# Designing a helical minibinder for an arginine-rich maturase domain

An arginine-rich surface poses an awkward chemical problem. Its long, flexible, positively charged side chains can pair with acids or lie against nonpolar groups, but water competes for every exposed charge, and burying one without a partner is costly. The target here, a group II intron maturase-specific domain-containing protein from Pseudomonadota, presented such a surface across its helices and a loop.

Target sequence: MKPSKKSIRRMVEKIHAMTALRTVWQETTALVGKLNRTLRGWANYFQIGSVSRAYRAIDSYTATRLRRWLRNKYKLRRRRGGTYPSPHLYGYFGLVRLSARGGVAWRV

Starting binder, 89 residues: MTKDEIYDKLFEIEDKLEDIQGELIMEGDESVDDATDILEKINELVENEDFSLLESIANQFESFKNRSEIYKDRISELLKEVEELIEEQ

Predicted complex (target, then binder):
Amino acid sequence: MKPSKKSIRRMVEKIHAMTALRTVWQETTALVGKLNRTLRGWANYFQIGSVSRAYRAIDSYTATRLRRWLRNKYKLRRRRGGTYPSPHLYGYFGLVRLSARGGVAWRV
Amino acid sequence: MTKDEIYDKLFEIEDKLEDIQGELIMEGDESVDDATDILEKINELVENEDFSLLESIANQFESFKNRSEIYKDRISELLKEVEELIEEQ
């Protein structure tokens, strides 16, 4: 059983809106908190295993949008401050990563 | 080109590819995997400062371009930008 196309569309649109460049006035931790609630809430809809392509794509889109948002918020170019590697996003900022669950149910 | 200039260009490419990725996700198009693979490779390049990955990225763009009728021109533009980075090395 796959996520509906309508559900996936709504998720992409929501992530896009939350990470729109006009929103960089928000604190980074507040934005990541909103992203995490949205990601976790969305993942509760679906059977494990049938969603791995969608999870991978949503994780990639979210991470890329967040990096773009961060670079704009802090007006950074490439350099250590502008790269935002995965440990920074998923570790330091605590961004949720749906695909890291290996297709098993979200535990918490 | 300086490393800063290369990364600025890669981030521009990343932004444009992410726009295509979002469209592919919303359409349920299986070629979203091509876009995702390339974005992951760009991130790997940036995280590791491994510019040898530019050739792999160009090859992945070429394959993606050949599979996409709808996005062929946009993907081709991005491929040219990667090829320019390779030449500037």
């Amino acid at each position: 059983m796959k996520p509906s196309k309508k559900s996936i569309r709504r998720m992409v649109e929501k992530i896009h809106a939350m990470t729109a460049l006009r929103t960089v006035w928000q604190e980074t931790t507040a934005l990541v908190g909103k992203l995490n609630r949205t990601l976790r809430g969305w993942a509760n809809y679906f059977q494990i295993g049938s969603v791995s392509r969608a999870y991978r794509a949503i994780d990639s889109y979210t991470a890329t949008r967040l990096r773009r948002w961060l670079r704009n918020k802090y007006k950074l170019r490439r350099r250590r401050g502008g790269t935002y590697p995965s440990p920074h996003l998923y570790g330091y900022f605590g961004l949720v990563r749906l695909s890291a669950r290996g297709g098993v149910a979200w535990r918490v | 080109m300086t490393k800063d200039e290369i990364y600025d260009k890669l981030f521009e490419i990343e932004d444009k590819l992410e726009d295509i990725q979002g469209e592919l996700i919303m359409e349920g198009d299986e070629s979203v995997d091509d876009a995702t693979d390339i974005l992951e490779k760009i991130n790997e390049l940036v995280e590791n400062e491994d510019f040898s990955l530019l050739e792999s990225i160009a090859n992945q763009f070429e394959s993606f371009k050949n599979r996409s009728e709808i996005y062929k021109d946009r993907i081709s533009e991005l491929l040219k930008e990667v090829e320019e980075l390779i030449e500037e090395q």

All structures and binding outcomes below came from computation, not measurement. Every edit was made to the binder. Each variant was compared with the parent, meaning the best design up to that point.

## Helix 1 and the start of helix 2

F11Y+D15G left predicted affinity about the same, and the starting design remained the parent. On binder helix 1, Y11 kept the phenylalanine's contacts with target R71 and R78 and also reached R68. Glycine gave up the salt bridge from binder D15 to R68, while binder V32 gained contact with target A57. The bridge may have been dispensable, or the new contacts may have offset its loss.

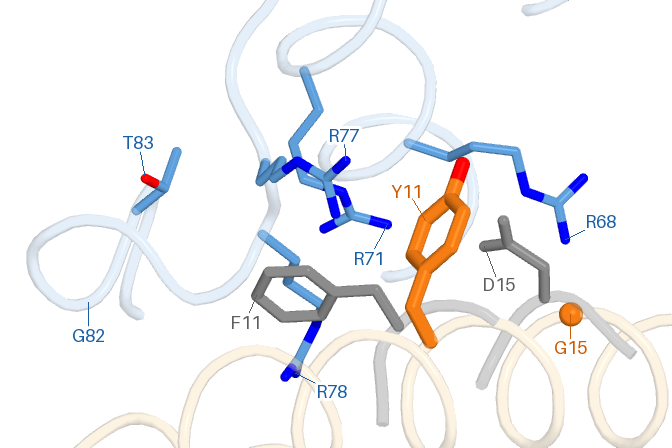
F11Y+D15G near target R68, R71, R77, R78, G82 and T83, with old side chains in gray, new ones in orange and target residues in blue. Dashes in these pictures mark polar contacts in a single prediction; only those that persist from model to model count as bonds in the text.

I25W was predicted to bind far worse and was dropped. The isoleucine, late in helix 1, had rested on a hydrophobic patch formed by target V12, A57 and Y61. The variant could not be placed reliably on the target, so overcrowding by the large indole ring was only an inference.

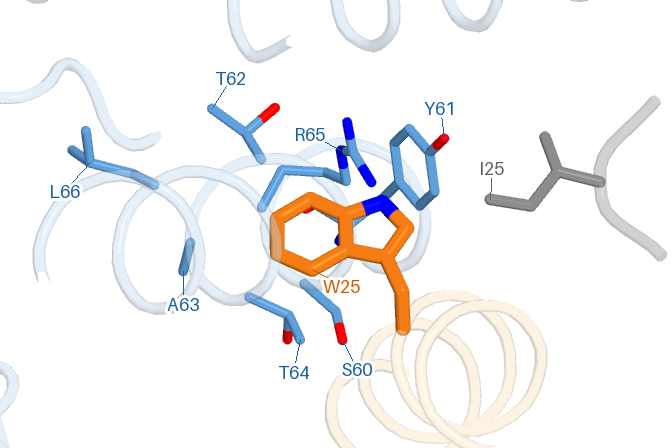
I25W laid onto the parent's pose, with target residues S60 through L66.

With Q21M+V32L, predicted affinity fell, and the parent was kept. Binder Q21 had hydrogen-bonded to target S60 and leaned against Y61, whereas methionine contacted A57 instead. On helix 2, L32 pressed against target R53 and A57, which valine had only grazed, and binder L39 met S60. The extra packing may not have repaid the lost glutamine contacts, though neither edit was tested alone.

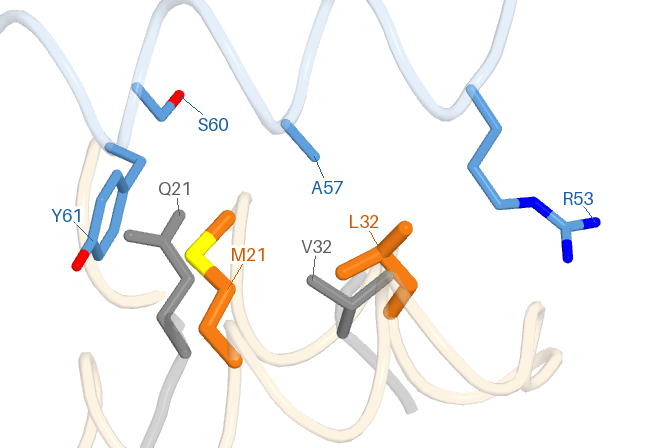
Q21M+V32L beside target R53, A57, S60 and Y61.

The predicted effect of D8N+E30D was strongly negative, with no trustworthy bound arrangement, and the pair was discarded. Binder D8 had only brushed target R77 and R78, and binder E30 had been equally marginal at R53. Such slight contacts did not explain so large a drop.

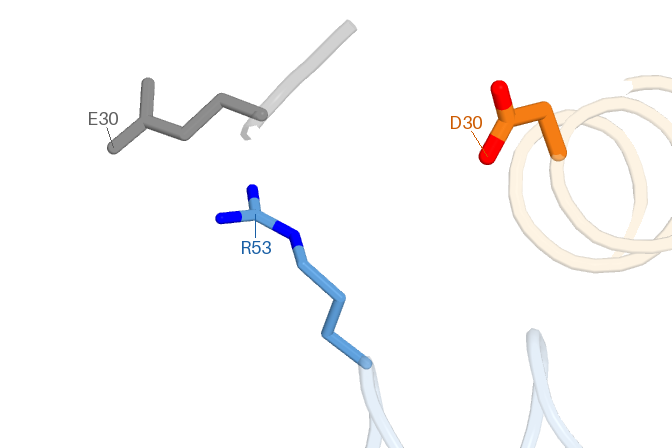
E30D laid onto the parent's pose, near target R53.

I25F was predicted to bind much worse and was set aside. As with tryptophan, no dependable complex emerged to replace the isoleucine's fit against target V12, A57 and Y61. Both aromatic results suggested that this patch could not accommodate a broad, rigid ring, however hydrophobic.

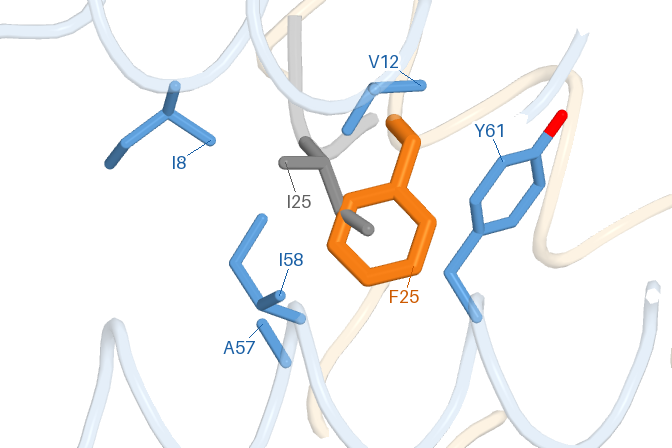
I25F among target I8, V12, A57, I58 and Y61.

## Helix 2 and the turn before it

N43Q was predicted to bind better and became the parent. The asparagine on helix 2 had hydrogen-bonded to target R67. Glutamine, longer by a methylene group, lay against R67 and hydrogen-bonded to the backbone of T83 in the target's loop. This edit alone accounted for the gain, plausibly because a backbone group is a steadier partner than a mobile arginine tip.

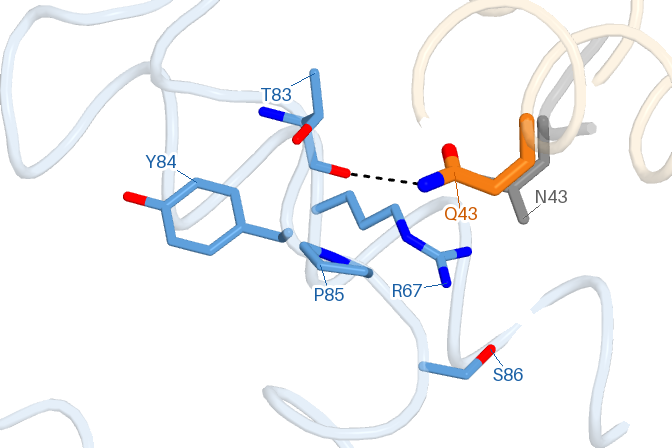
N43Q with target R67, T83, Y84, P85 and S86.

S31T made no appreciable difference to predicted affinity and was not retained. Neither serine nor threonine, early in helix 2, engaged the target consistently, so the added methyl group had little to act on. Elsewhere, binder F11 picked up contact with target T83.

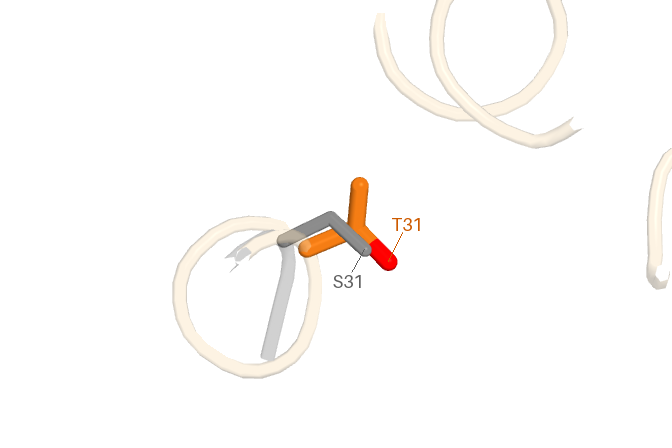
S31T, with no target residue near enough to be drawn.

For G28P the predicted effect was negative, so glycine stayed. In the turn between the binder's helices, proline made contact with target K5, which glycine had scarcely reached, but binder E14 lost contact with target T64. Proline restricts backbone angles and may have distorted a turn that relied on glycine's freedom.

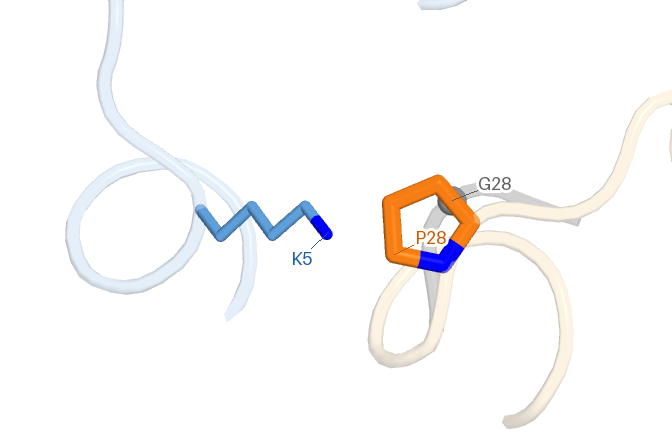
G28P next to target K5.

## Side chains along the arginine-rich face

Predicted affinity rose with E18N+D33E, and both edits were carried forward. On helix 1, N18 kept the glutamate's contacts with target Y61, T64 and R65 but gave up its salt bridges to R65 and R68. On helix 2, D33 had paired with target R53 and R56, while E33 concentrated on R53, lying along it as well as pairing with it. Binder I25 gained target I58, and binder E30 formed a bridge to R53, which binder V32 no longer contacted. Better seating on the hydrophobic patch may have outweighed the lost ion pairs, but neither edit could be credited separately.

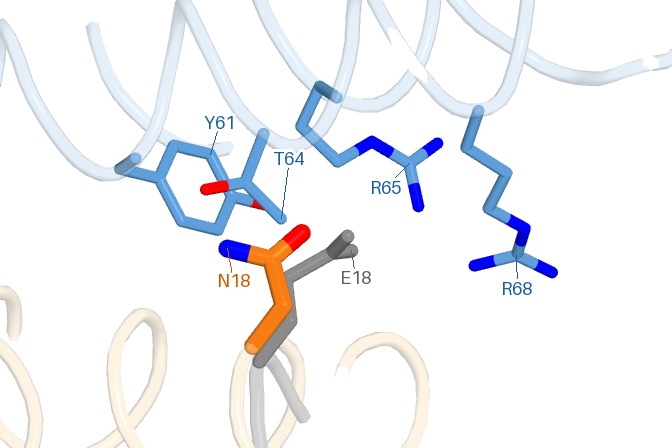
E18N against target Y61, T64, R65 and R68.

D8P+E30L+E49L was predicted to bind about as well as the parent, which stayed in place. Binder P8 touched target R78 as the aspartate had. L30 lost the salt bridge to target R53, and L49, in the loop after helix 2, kept contact with target R80 without the ion pair. In possible compensation, binder Y7 reached target R78, F11 reached G82, and D19 paired with R68.

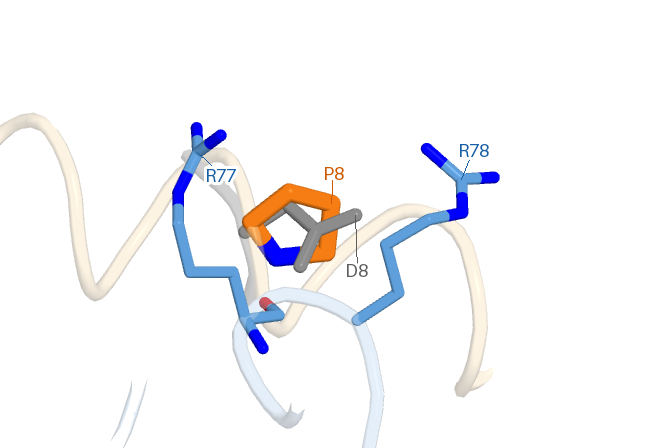
D8P near target R77 and R78.

F11Y+L39Y+E40Q caused predicted affinity to fall sharply and was rejected. Binder Y11 still rested on target R71. Y39 pressed on target T64, which leucine had only skimmed, and Q40 lost the glutamate's bridge to R56 without finding another partner. Helix 2 gained contacts with target R56, S60 and R67, but on helix 1, binder E14, D15 and N18 lost their packing against T64, R68 and R65, respectively. The bulkier residue at 39 may have displaced helix 1, although the edits were not separated.

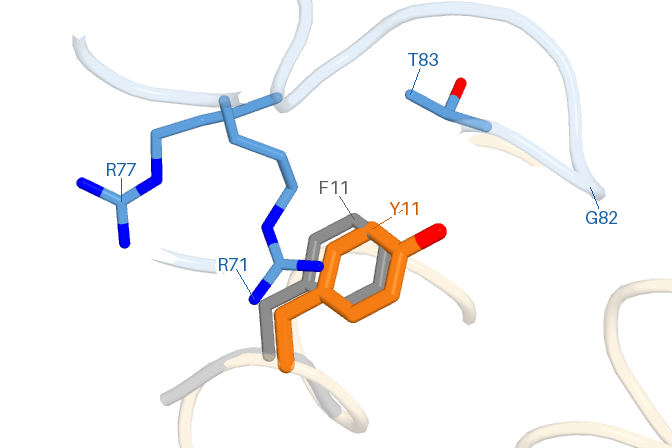
F11Y with target R71, R77, G82 and T83.

D4S+E14D was predicted to bind far worse, yielded no reliable complex and went no further. In the parent, binder D4 had touched target R78, and E14 had lain against T64 while pairing with R71. Both edits reduced side-chain size on helix 1, but without a credible structure the cause remained unclear.

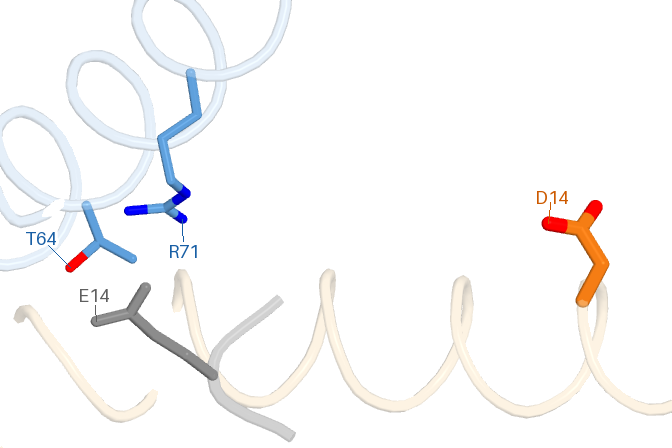
E14D laid onto the parent's pose, with target T64 and R71.

The predicted effect of M26K+E47V was neutral, and neither edit was kept. Binder K26 preserved methionine's contacts with target R9 and V12, probably through its hydrocarbon stem, and added contact with E13 and a backbone hydrogen bond to R9. Binder V47 rested on target P85 as glutamate had. Binder D19 gained a bridge to target R68, but the I25 contact with I58 and the E30 bridge to R53 disappeared, perhaps cancelling the gains.

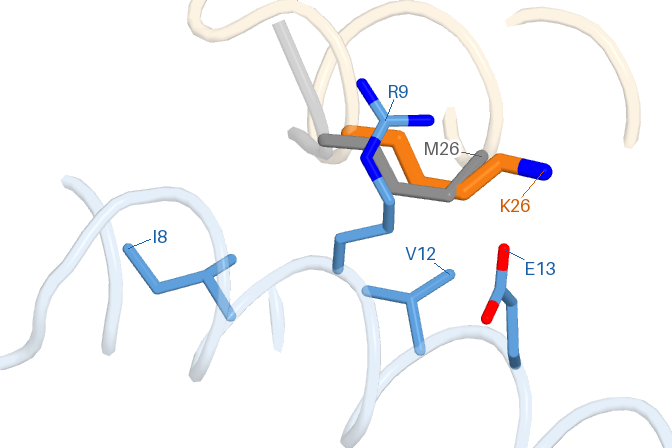
M26K beside target I8, R9, V12 and E13.

E14K+D15E+I25L was predicted to bind better and became the new parent. Binder K14 exchanged a salt bridge with target R71 for a position near the positive charges of R67 and R71, normally an unfavorable trade. The longer E15 kept the aspartate's bridges to target R68 and R71 and extended to R77. L25 covered the same patch as isoleucine: target V12, A57, I58 and Y61.

Elsewhere, binder F11 gained target G82, D19 paired with R68 and E47 reached T83, while E30 lost its bridge to R53 and V32 left A57. The reach of E15 and the added loop contacts were plausible sources of the gain, but the lysine could have been either useful or merely tolerated.

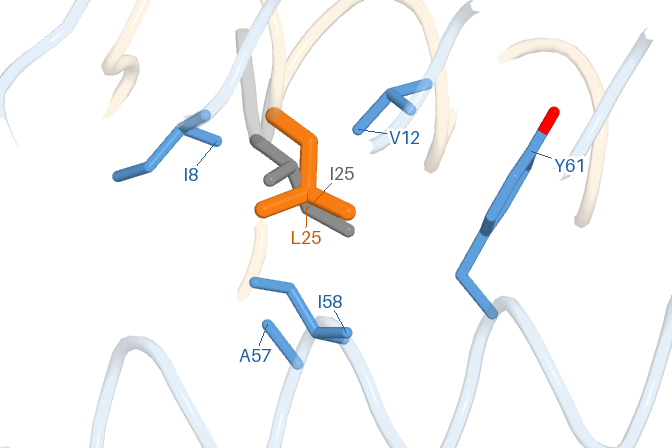
I25L among target I8, V12, A57, I58 and Y61.

## Contacts around the target's loop

With D8V+E40I+E47D, predicted affinity held steady, and the parent was unchanged. Binder V8 and I40 gave up salt bridges to target R77 and R56 but made nonpolar contact with R78 and R56, respectively. The shorter D47 kept target P85 and a hydrogen bond to S86 while losing R80 and T83. Binder D4 hydrogen-bonded to the R80 backbone, and binder K3 approached that arginine despite their shared charge. Binder Y7, F11 and E49 lost packing against target R79, R77 and R80, respectively. These exchanges suggested that the acids were not indispensable.

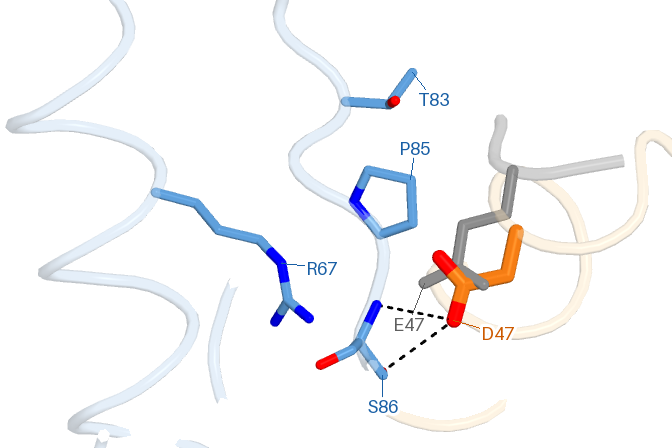
E47D with target R67, T83, P85 and S86.

V46A was predicted to bind much like the parent and was not adopted. Near the end of helix 2, alanine still touched target T83, so valine's extra methyl groups apparently contributed little.

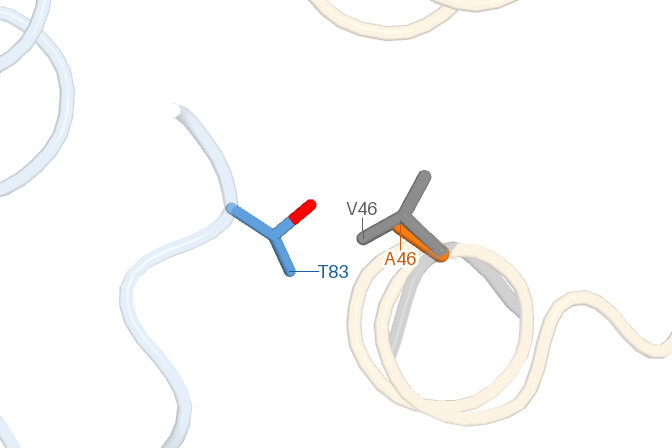
V46A against target T83.

F11Y on its own had essentially no predicted effect, so phenylalanine stayed. The tyrosine kept the contacts with target R71, R77, G82 and T83, added R79, and hydrogen-bonded to the backbones of R79 and T83. Those bonds may only have repaid the cost of removing water from the hydroxyl group.

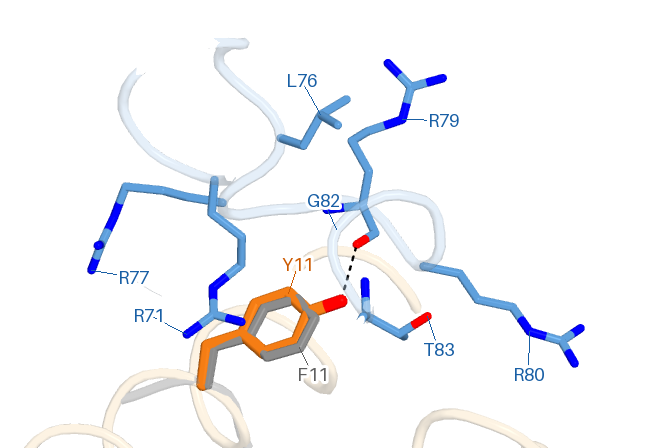
F11Y surrounded by target R71, L76, R77, R79, R80, G82 and T83.

Y7S+D37E+L39M was predicted to bind worse and was not taken forward. Binder Y7 had lain against target R79 and R80, which the small serine did not engage. E37 maintained the bridge to target R56, and M39 made fuller contact with T64 than leucine had. Binder F11 lost target R77, N18 lost R65, and Q21 switched its hydrogen bond from S60 to the A57 backbone. Removal of the ring or crowding at position 39 could each have contributed.

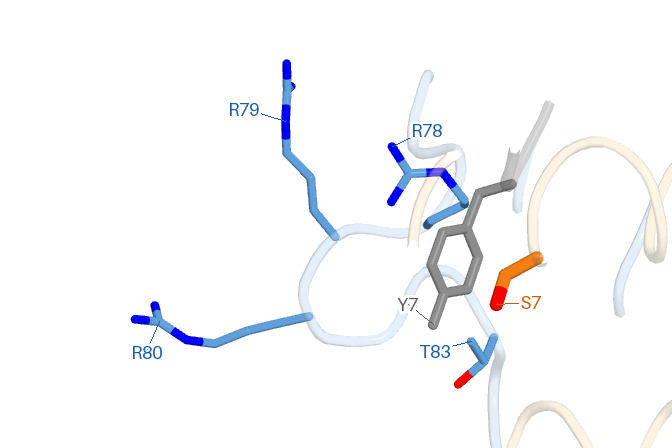
Y7S near target R78, R79, R80 and T83.

## The resulting interface

The best design carried E14K+D15E+E18N+I25L+D33E+N43Q. It was predicted to bind far better than the starting design, and its interface was modelled with confidence.

Final sequence: MTKDEIYDKLFEIKEKLNDIQGELLMEGDESVEDATDILEKIQELVENEDFSLLESIANQFESFKNRSEIYKDRISELLKEVEELIEEQ

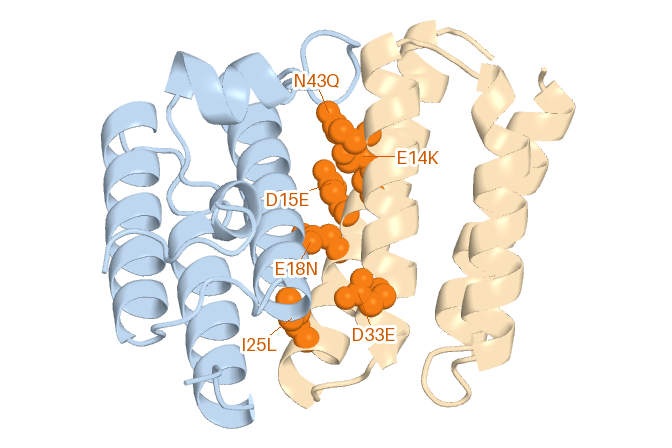
The whole final complex, with the target in pale blue, the binder in pale orange and side chains that differ from the start as orange spheres.

## What the target wants from a binder

The predictions favored a medium-sized aliphatic residue, leucine or isoleucine, at binder position 25, facing target V12, A57, I58 and Y61. Along helix 1, the preferred design used N18 and Q21 against target Y61 and its neighbors, and aromatic rings at 7 and 11 against the arginine-rich loop. Phenylalanine and tyrosine served equally at 11. The clearest single preference on helix 2 was glutamine at 43, long enough to reach the target's T83 backbone.

Acids at binder positions 15 and 19 met the arginines around target R68, and those at 33, 37 and 40 faced R53 and R56. More salt bridges did not reliably raise predicted affinity, however, and positions 30, 31, 46, 47 and 49 tolerated at least some substitutions.

The predictions argued most directly against aromatic rings at binder position 25 and proline at 28. Combined edits also gave reason for caution about enlarging L39, replacing Q21 or removing the Y7 ring, and about the unexplained losses with D8N+E30D and D4S+E14D.